Reading an antibody interface with SdpR

The starting design is an antibody Fv, made of a VH and a VL domain, with no reliably predicted position on its target, the transcriptional repressor SdpR from Cytophagia. All structures and binding effects here are computed, not measured.

Target sequence: MQVESIAKALGDESRRKIVELLKDGELPASTIFEQFNYAAPTISRHLSVLKEAGLVSTRRNGVFIYYSLEKEALHVIQNWLAPLLGSAIEKPKSAPRERSQKPKIKTESNPFEKFQSEF

Starting design: VH: EVQLQQSGPELEKPGASVKISCMASGYTFTDHAMNWVKQSNGKSLEWIGNIFTKNGNTRYNQKFKDKATLTVDKSSSTAYMQLKSLTSEDSAVYYCARRGNGPGGSSGFDYWGQGTSVTVSS VL: DIVMTQSPATLSVTPGDRVSLSCRASQSISKFLHWYQQKSHESPRLLIKYGKPVGIPSRFSGSGSGSDFTLSINSVEPEDVGVYYCQNTYSQPWTFGSGTKLEIK

Predicted complex (target, then binder):
């Protein structure tokens, strides 16, 4: 299941920082490397782990490789966390109405948001 | 206070080498990459390369790959740039500049040394 | 390499004027653009990161994204004389513009 691989990939501080760097759009690999004051091969390994987990994707444009965040992978772990946090609170809701919806969920996820901000 | 103190002016003959130092203080040296910039004719700025001060890894602008060599001495918090095979085209002011660690990705060069003038007499 | 084109090359103004300095990248660089000020006989000083001020007077502001960027000074003061450079940090090599010299009439 993708939850395990995503959780494992996010278990490293550098990998969380890479994910945060990508939140506003794609970056070339060299720009990502320059955010860390240590070996480029280490950062390449982190990028491979993130890609294998489905958290980032690449596109090539000439000799440049660009990394983008795959937000659907983040939704996988968000969806796994949401019921643990309190979806049980809303009983009884067997009625099909709505769902609540919509969830606006509580993605609040506050914990989810904290999880992400702990980069 | 962050300071980058560079070595003094150099006057050299063609074919010589020089080594410029950049001593850092006021921050943890190994937390920030050190960059080097050439300023020609008092105006043109060119990035030469940088060095990851924690592990000594370097990246160079291809234009300077065969001209400049960047090193660090972590015990003295000092970065070095050696320029070899000097010609009159190497006459310029050379700066060291620290890369900032701001949120949102690539930060600018937030602190600069005072510059080192290199003059190559023809 | 990404070419950074600054205009005008020289800008002569009167104190109190509102001015705009232009910087254009040869391709999109997203928000990865920095501005520096270099006064006579000094090293460059980081003025604006991503077009946002960094510890500088409120009269300075940066705007733009993609390939077109502007440094604005609402009310120029005599101390603002110097050369202003933009810098790409989207991809290496980190390239600079040729500078805009700001001078007082």
């Amino acid at each position: 299941m993708q939850v395990e691989s995503i959780a494992k990939a996010l278990g490293d501080e550098s990998r969380r920082k890479i994910v945060e760097l990508l939140k506003d759009g794609e970056l070339p690999a060299s720009t990502i490397f320059e955010q860390f004051n240590y070996a480029a091969p280490t950062i390449s390994r982190h990028l491979s782990v993130l890609k294998e987990a489905g958290l980032v994707s690449t596109r090539r444009n000439g000799v440049f490789i660009y990394y983008s965040l795959e937000k659907e992978a983040l939704h996988v772990i968000q969806n796994w966390l949401a019921p643990l946090l309190g979806s049980a609170i809303e009983k009884p809701k067997s009625a099909p109405r709505e769902r609540s919806q919509k969830p606006k969920i509580k993605t609040e996820s506050n914990p989810f948001e904290k999880f992400q901000s702990e980069f | 206070e962050v300071q980058l103190q560079q070595s003094g002016p150099e006057l050299e003959k063609p074919g010589a080498s020089v080594k410029i130092s950049c001593m850092a203080s006021g921050y943890t040296f190994t937390d920030h990459a050190m960059n080097w910039v050439k300023q020609s004719n008092g105006k043109s700025l060119e990035w030469i390369g940088n060095i990851f001060t924690k592990n000594g890894n370097t990246r160079y602008n291809q234009k300077f790959k065969d001209k400049a060599t960047l090193t660090v001495d972590k015990s003295s918090s000092t970065a070095y740039m050696q320029l070899k095979s000097l010609t009159s085209e190497d006459s310029a002011v050379y700066y060291c500049a620290r890369r900032g660690n701001g949120p949102g990705g690539s930060s600018g060069f937030d602190y600069w040394g005072q510059g080192t003038s290199v003059t190559v007499s023809s | 390499d990404i070419v950074m084109t600054q205009s005008p090359a020289t800008l002569s103004v009167t104190p109190g004027d509102r001015v705009s300095l232009s910087c254009r990248a040869s391709q999109s660089i997203s928000k990865f653009l920095h501005w520096y000020q270099q006064k006579s006989h000094e090293s460059p000083r980081l003025l604006i990161k991503y077009g946002k001020p960094v510890g500088i007077p409120s009269r300075f502001s940066g705007s733009g994204s993609g390939s077109d960027f502007t440094l604005s000074i609402n009310s120029v003061e005599p101390e603002d004389v110097g050369v202003y450079y933009c810098q790409n940090t989207y991809s290496q090599p980190w390239t600079f513009g040729s500078g805009t010299k700001l001078e007082i009439k």

Numbering runs sequentially along each chain. Each design is compared with the parent sequence, meaning the best so far.

Does VH D31T/N57Y bind the target more tightly or more loosely than the starting design?

Prediction: More tightly, and it becomes the parent sequence. The Fv now settles into a defined pose. Yet VH T31, in CDR-H1, only grazes target N37, and VH Y57, in CDR-H2, has no consistent partner, so their contacts do not explain the gain.

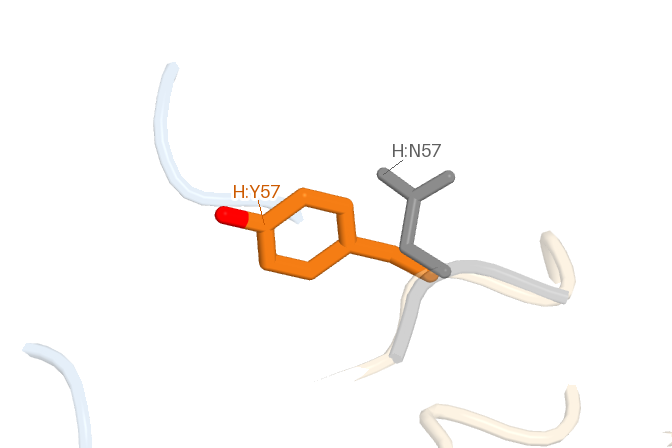
VH N57Y, with the old side chain gray and the new one orange; target residues, blue in close-ups, are too distant to appear here. The close-ups each come from a single predicted structure, whose polar contacts are dashed; some don't hold up in repeat predictions, and the text doesn't count them.

Is VH F52Y with VL Y90G likely to make the binder stickier?

Prediction: No, likely less sticky. In the parent sequence, VH F52 in CDR-H2 rests against target F33, N37 and Y38, while VL Y90 in CDR-L3 lies on target P28 and hydrogen bonds through its backbone to target T31. With a hydroxyl added to one ring and the other ring removed, the pose becomes uncertain. Either change could be responsible.

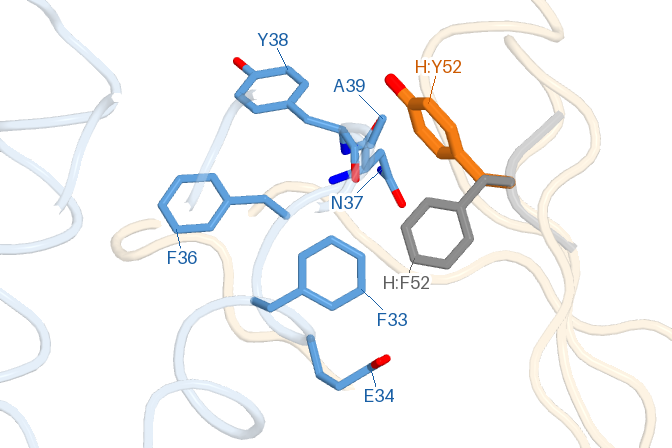
VH F52Y laid onto the parent's pose, beside target F33, N37 and Y38.

What is the verdict on VH H32V with VL Y50F: a help, a hindrance, or neither?

Prediction: Neither, really. VH 32 skims target N37 before and after. VL 50, in CDR-L2, trades a faint contact with target F115 for others with Q116 and S117, and the shifted pose takes VL K49 off target E118. Such marginal positions probably have little to lose.

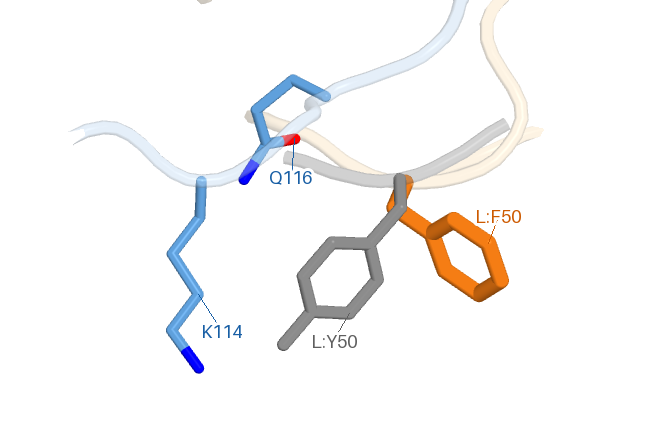
VL Y50F near target K114 and Q116.

Does VH F52N help or harm binding?

Prediction: It helps, and is carried forward. The ring lay against target F33, N37 and Y38; the smaller amide keeps to N37 and hydrogen bonds to its backbone. As the pose shifts, VH N50 bonds to target N37, VH R59 bonds to the backbone of target F33, and VH Y57 reaches target A39. Some contacts with target E34 and E118 disappear. A smaller residue seems to let CDR-H2 fit this target loop better.

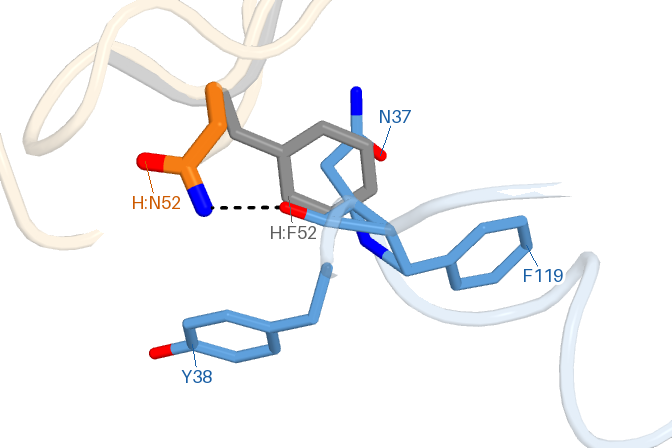
VH F52N beside target N37 and Y38.

Would VH Y57N/P103K hurt how the binder sticks?

Prediction: Yes, badly, and the parent sequence stays. VH Y57 had covered target N37, Y38 and A39, and VH P103 in CDR-H3 had leaned on target E20. No dependable pose remains. Lysine might seem a good partner for glutamate, but the pair gives up both an aromatic surface and proline's rigidity.

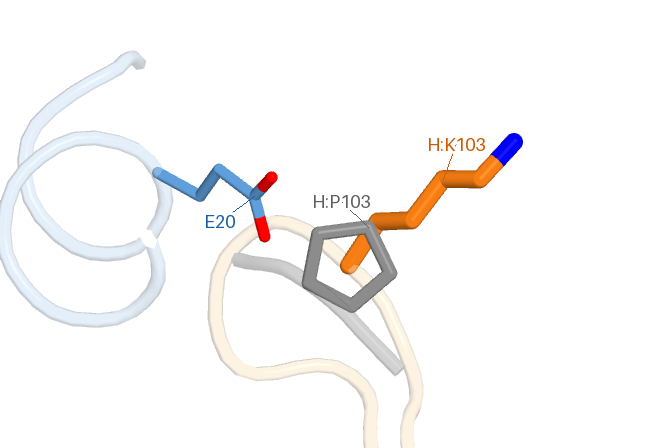
VH P103K laid onto the parent's pose, near target E20.

Does VH N52I/G104P bind more tightly or more loosely?

Prediction: Far more loosely. VH I52 touches target N37 and Y38 but cannot make asparagine's side-chain hydrogen bond. VH P104 presses on target L21, where glycine only brushed E20 and L21. New bonds form elsewhere, but VH N50, Y57 and R59 all lose contacts with the target loop. Bulk at VH 52 or a stiffer CDR-H3 may be the cause.

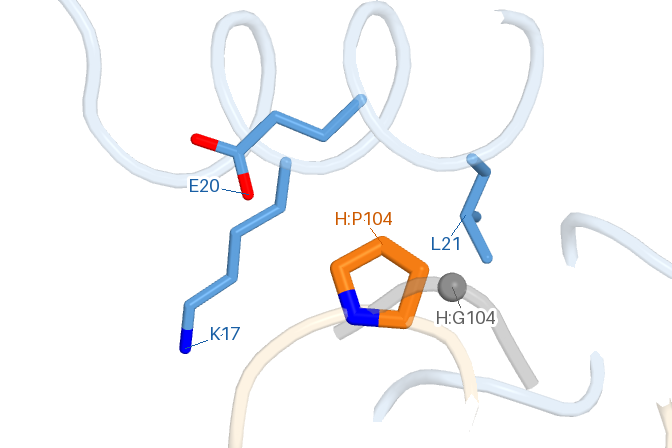
VH G104P near target K17, E20 and L21.

Is VH N101W with VL Y90S likely to make the binder stickier?

Prediction: No, likely unchanged. In CDR-H3, VH W101 gives up a hydrogen bond to target K17, but lies against K17 and L21 and bonds to E20. VL S90 loses tyrosine's packing and backbone bond at target T31, and VL Q92 loses a bond to target E34. Gains and losses may cancel.

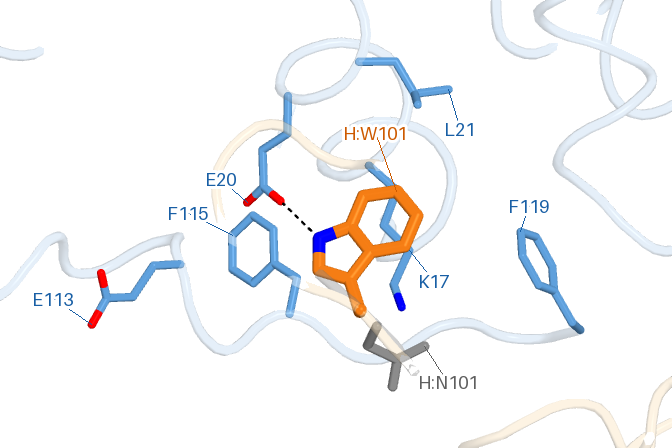
VH N101W near target K17, E20 and L21.

Is VH N55R/Y57H a help, a hindrance, or neither?

Prediction: A hindrance. VH N55 lightly touched target N37 and Y38, whereas arginine finds no lasting partner. VH H57 keeps only target A39 of the stretch tyrosine covered, and the bond from VH N50 to target N37 goes. The smaller ring plausibly covers too little, though the arginine may also contribute.

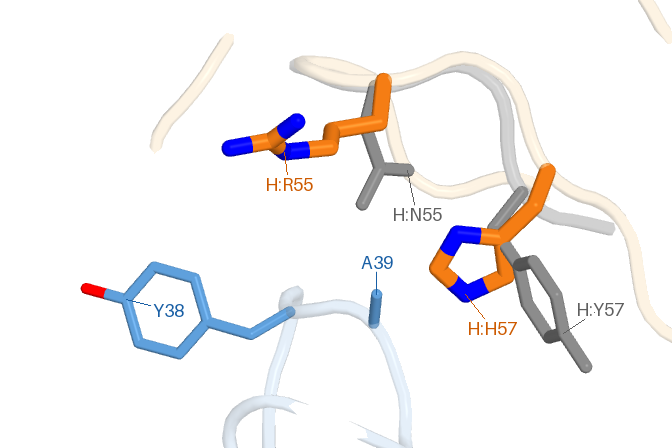
VH Y57H and N55R near target Y38 and A39.

Put plainly, does VH Y57V with VL T89I help or harm binding?

Prediction: It harms it greatly. VH Y57 had spanned target N37 to A39, and the backbone of VL T89, in CDR-L3, had bonded to target Q35. The variant has no trustworthy pose. Every design replacing VH Y57 so far has fared worse, which suggests the ring matters, although each carries a second substitution.

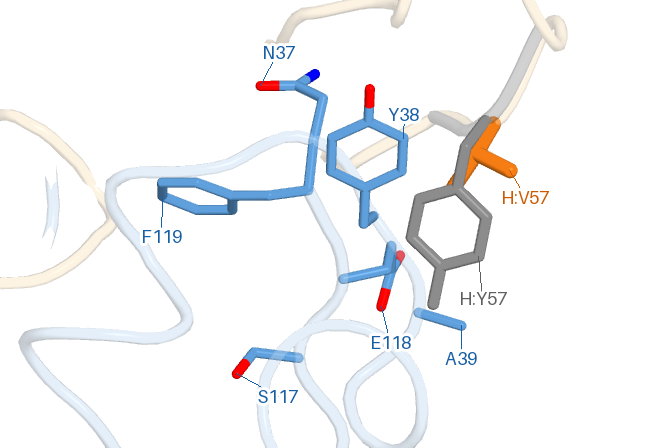
VH Y57V laid onto the parent's pose, near target N37, Y38 and A39.

Would VH G104E with VL W94L hurt binding?

Prediction: No, likely no real effect. VH E104 stays peripheral, grazing target L21 and K23. In CDR-L3, VL L94 sits more firmly on target E34 than tryptophan did. VH R99 gains a salt bridge with target E34, but VH Y57 leaves target Y38 and A39, perhaps an even exchange.

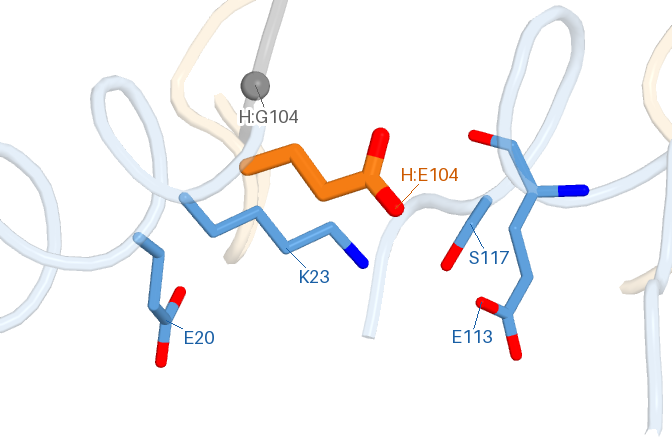
VH G104E near target E20 and K23.

Does VL Q92G bind more tightly or more loosely?

Prediction: Neither; it binds about as well. Glutamine, in CDR-L3, touched target E34 and bonded to it through both side chain and backbone. Glycine retains the bond from its own backbone, which suggests the side chain is dispensable here.

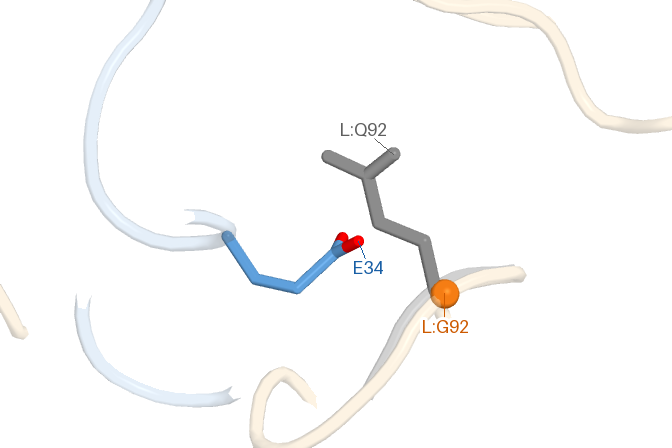
VL Q92G beside target E34.

Is VH N52G/S107Y likely to make the binder stickier?

Prediction: Yes, much stickier, and it becomes the parent sequence. VH S107, in CDR-H3, had no stable contact; tyrosine lies along target K17 and L21 and hydrogen bonds to E20. Its ring suits leucine and the hydrocarbon stem of lysine. VH G52 gives up a bond to target N37, but VH N55 and the backbone of VH Y57 now bond to that residue, perhaps because glycine makes room. The gain belongs to the pair, and comes despite VH R99 nearing the like charge of target K17.

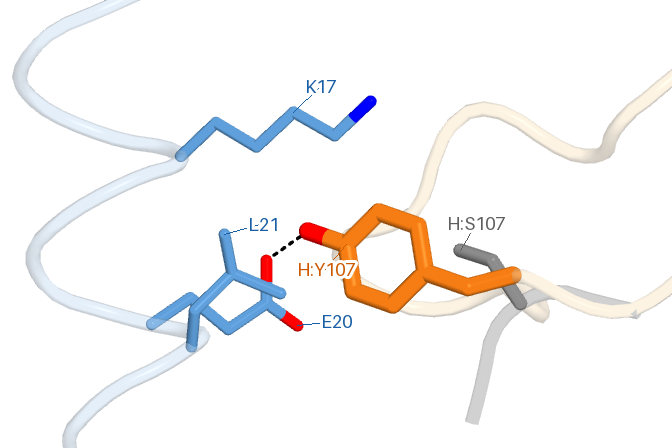
VH S107Y near target K17, E20 and L21.

What is the verdict on VH N101Q/S106F?

Prediction: A help, and both substitutions are kept. VH N101 only skimmed target E13 and K17, while the longer glutamine rests on K17. VH S106 grazed target E118; phenylalanine nestles against K17, L21, Q35 and F36. VH Y107 loses its contacts with target K17 and E20, but the backbones of VH G102, G104 and G105 gain bonds to target K17 or K23, and VH R99 no longer crowds K17. The new ring appears to take over this partly hydrophobic patch.

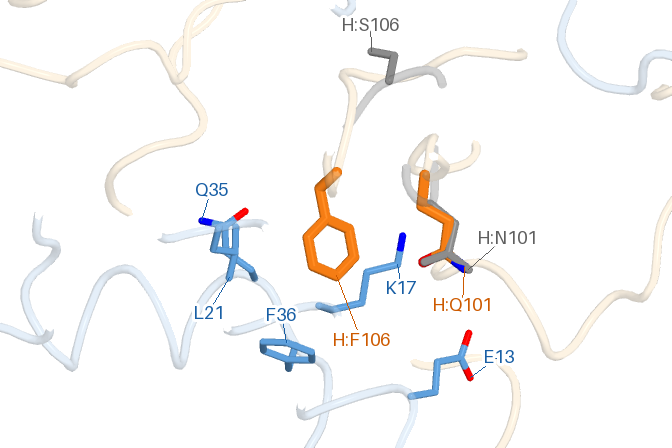
VH S106F and N101Q near target K17, L21, Q35 and F36.

Does VL V54A/W94Y help or harm binding?

Prediction: It harms it severely. VL 54, in CDR-L2, makes no regular target contact either way. VL W94 lay on target Q35, whereas tyrosine touches and hydrogen bonds to E34, and the Fv adopts a different pose. Leucine at VL 94 was tolerated in an earlier background, so tryptophan cannot be called essential, and the cause remains unclear.

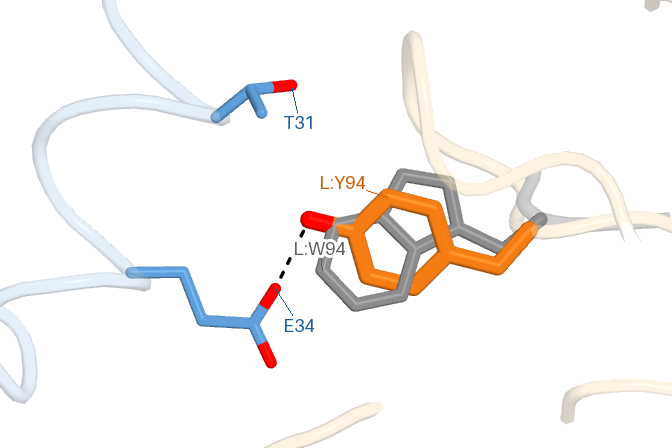
VL W94Y near target T31 and E34.

Would VL L33N hurt how the binder sticks?

Prediction: No, likely no real effect, so the parent sequence stays. The pose moves, but neither residue at this CDR-L1 position holds a contact with the target.

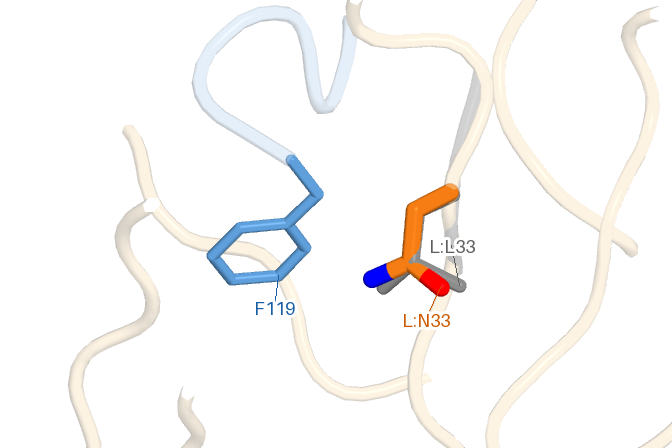
VL L33N with target F119.

The best design overall carries VH D31T/F52G/N57Y/N101Q/S106F/S107Y and an unchanged VL. It has a confidently modelled interface and is predicted to bind far better than the start.

Final design: VH: EVQLQQSGPELEKPGASVKISCMASGYTFTTHAMNWVKQSNGKSLEWIGNIGTKNGYTRYNQKFKDKATLTVDKSSSTAYMQLKSLTSEDSAVYYCARRGQGPGGFYGFDYWGQGTSVTVSS VL: DIVMTQSPATLSVTPGDRVSLSCRASQSISKFLHWYQQKSHESPRLLIKYGKPVGIPSRFSGSGSGSDFTLSINSVEPEDVGVYYCQNTYSQPWTFGSGTKLEIK

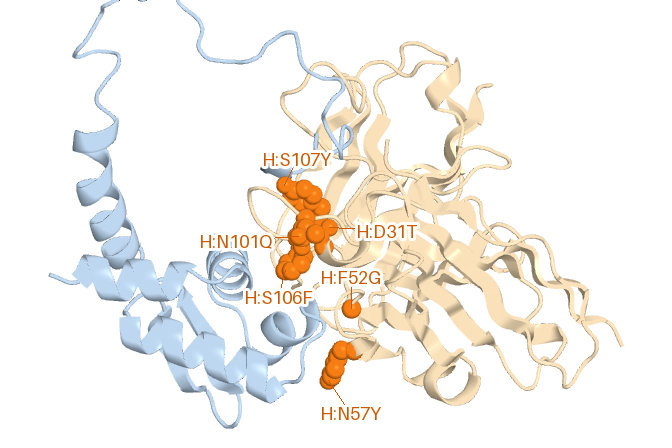
The final complex, with the target pale blue, the binder pale orange and side chains that differ from the start as orange spheres.

The predictions favor a binder that holds three neighbouring surfaces. At the target loop around N37, they favor a small residue at VH 52, tyrosine at VH 57, and hydrogen bonding from VH N50, N55 and R59. At target K17, L21 and F36, they favor an aromatic ring from CDR-H3, here VH F106, with VH Q101 alongside and glycines offering backbone bonds. Between target L27 and Q35, VL F32, Y90 and W94 supply aromatic packing, while VL T89, Y90 and Q92 bond through their backbones.

The predictions discourage bulk at VH 52, a smaller side chain at VH 57, the CDR-H3 substitutions P103K and G104P, and VL V54A/W94Y. Most of these warnings rest on paired substitutions, so the blame for any single residue remains an inference.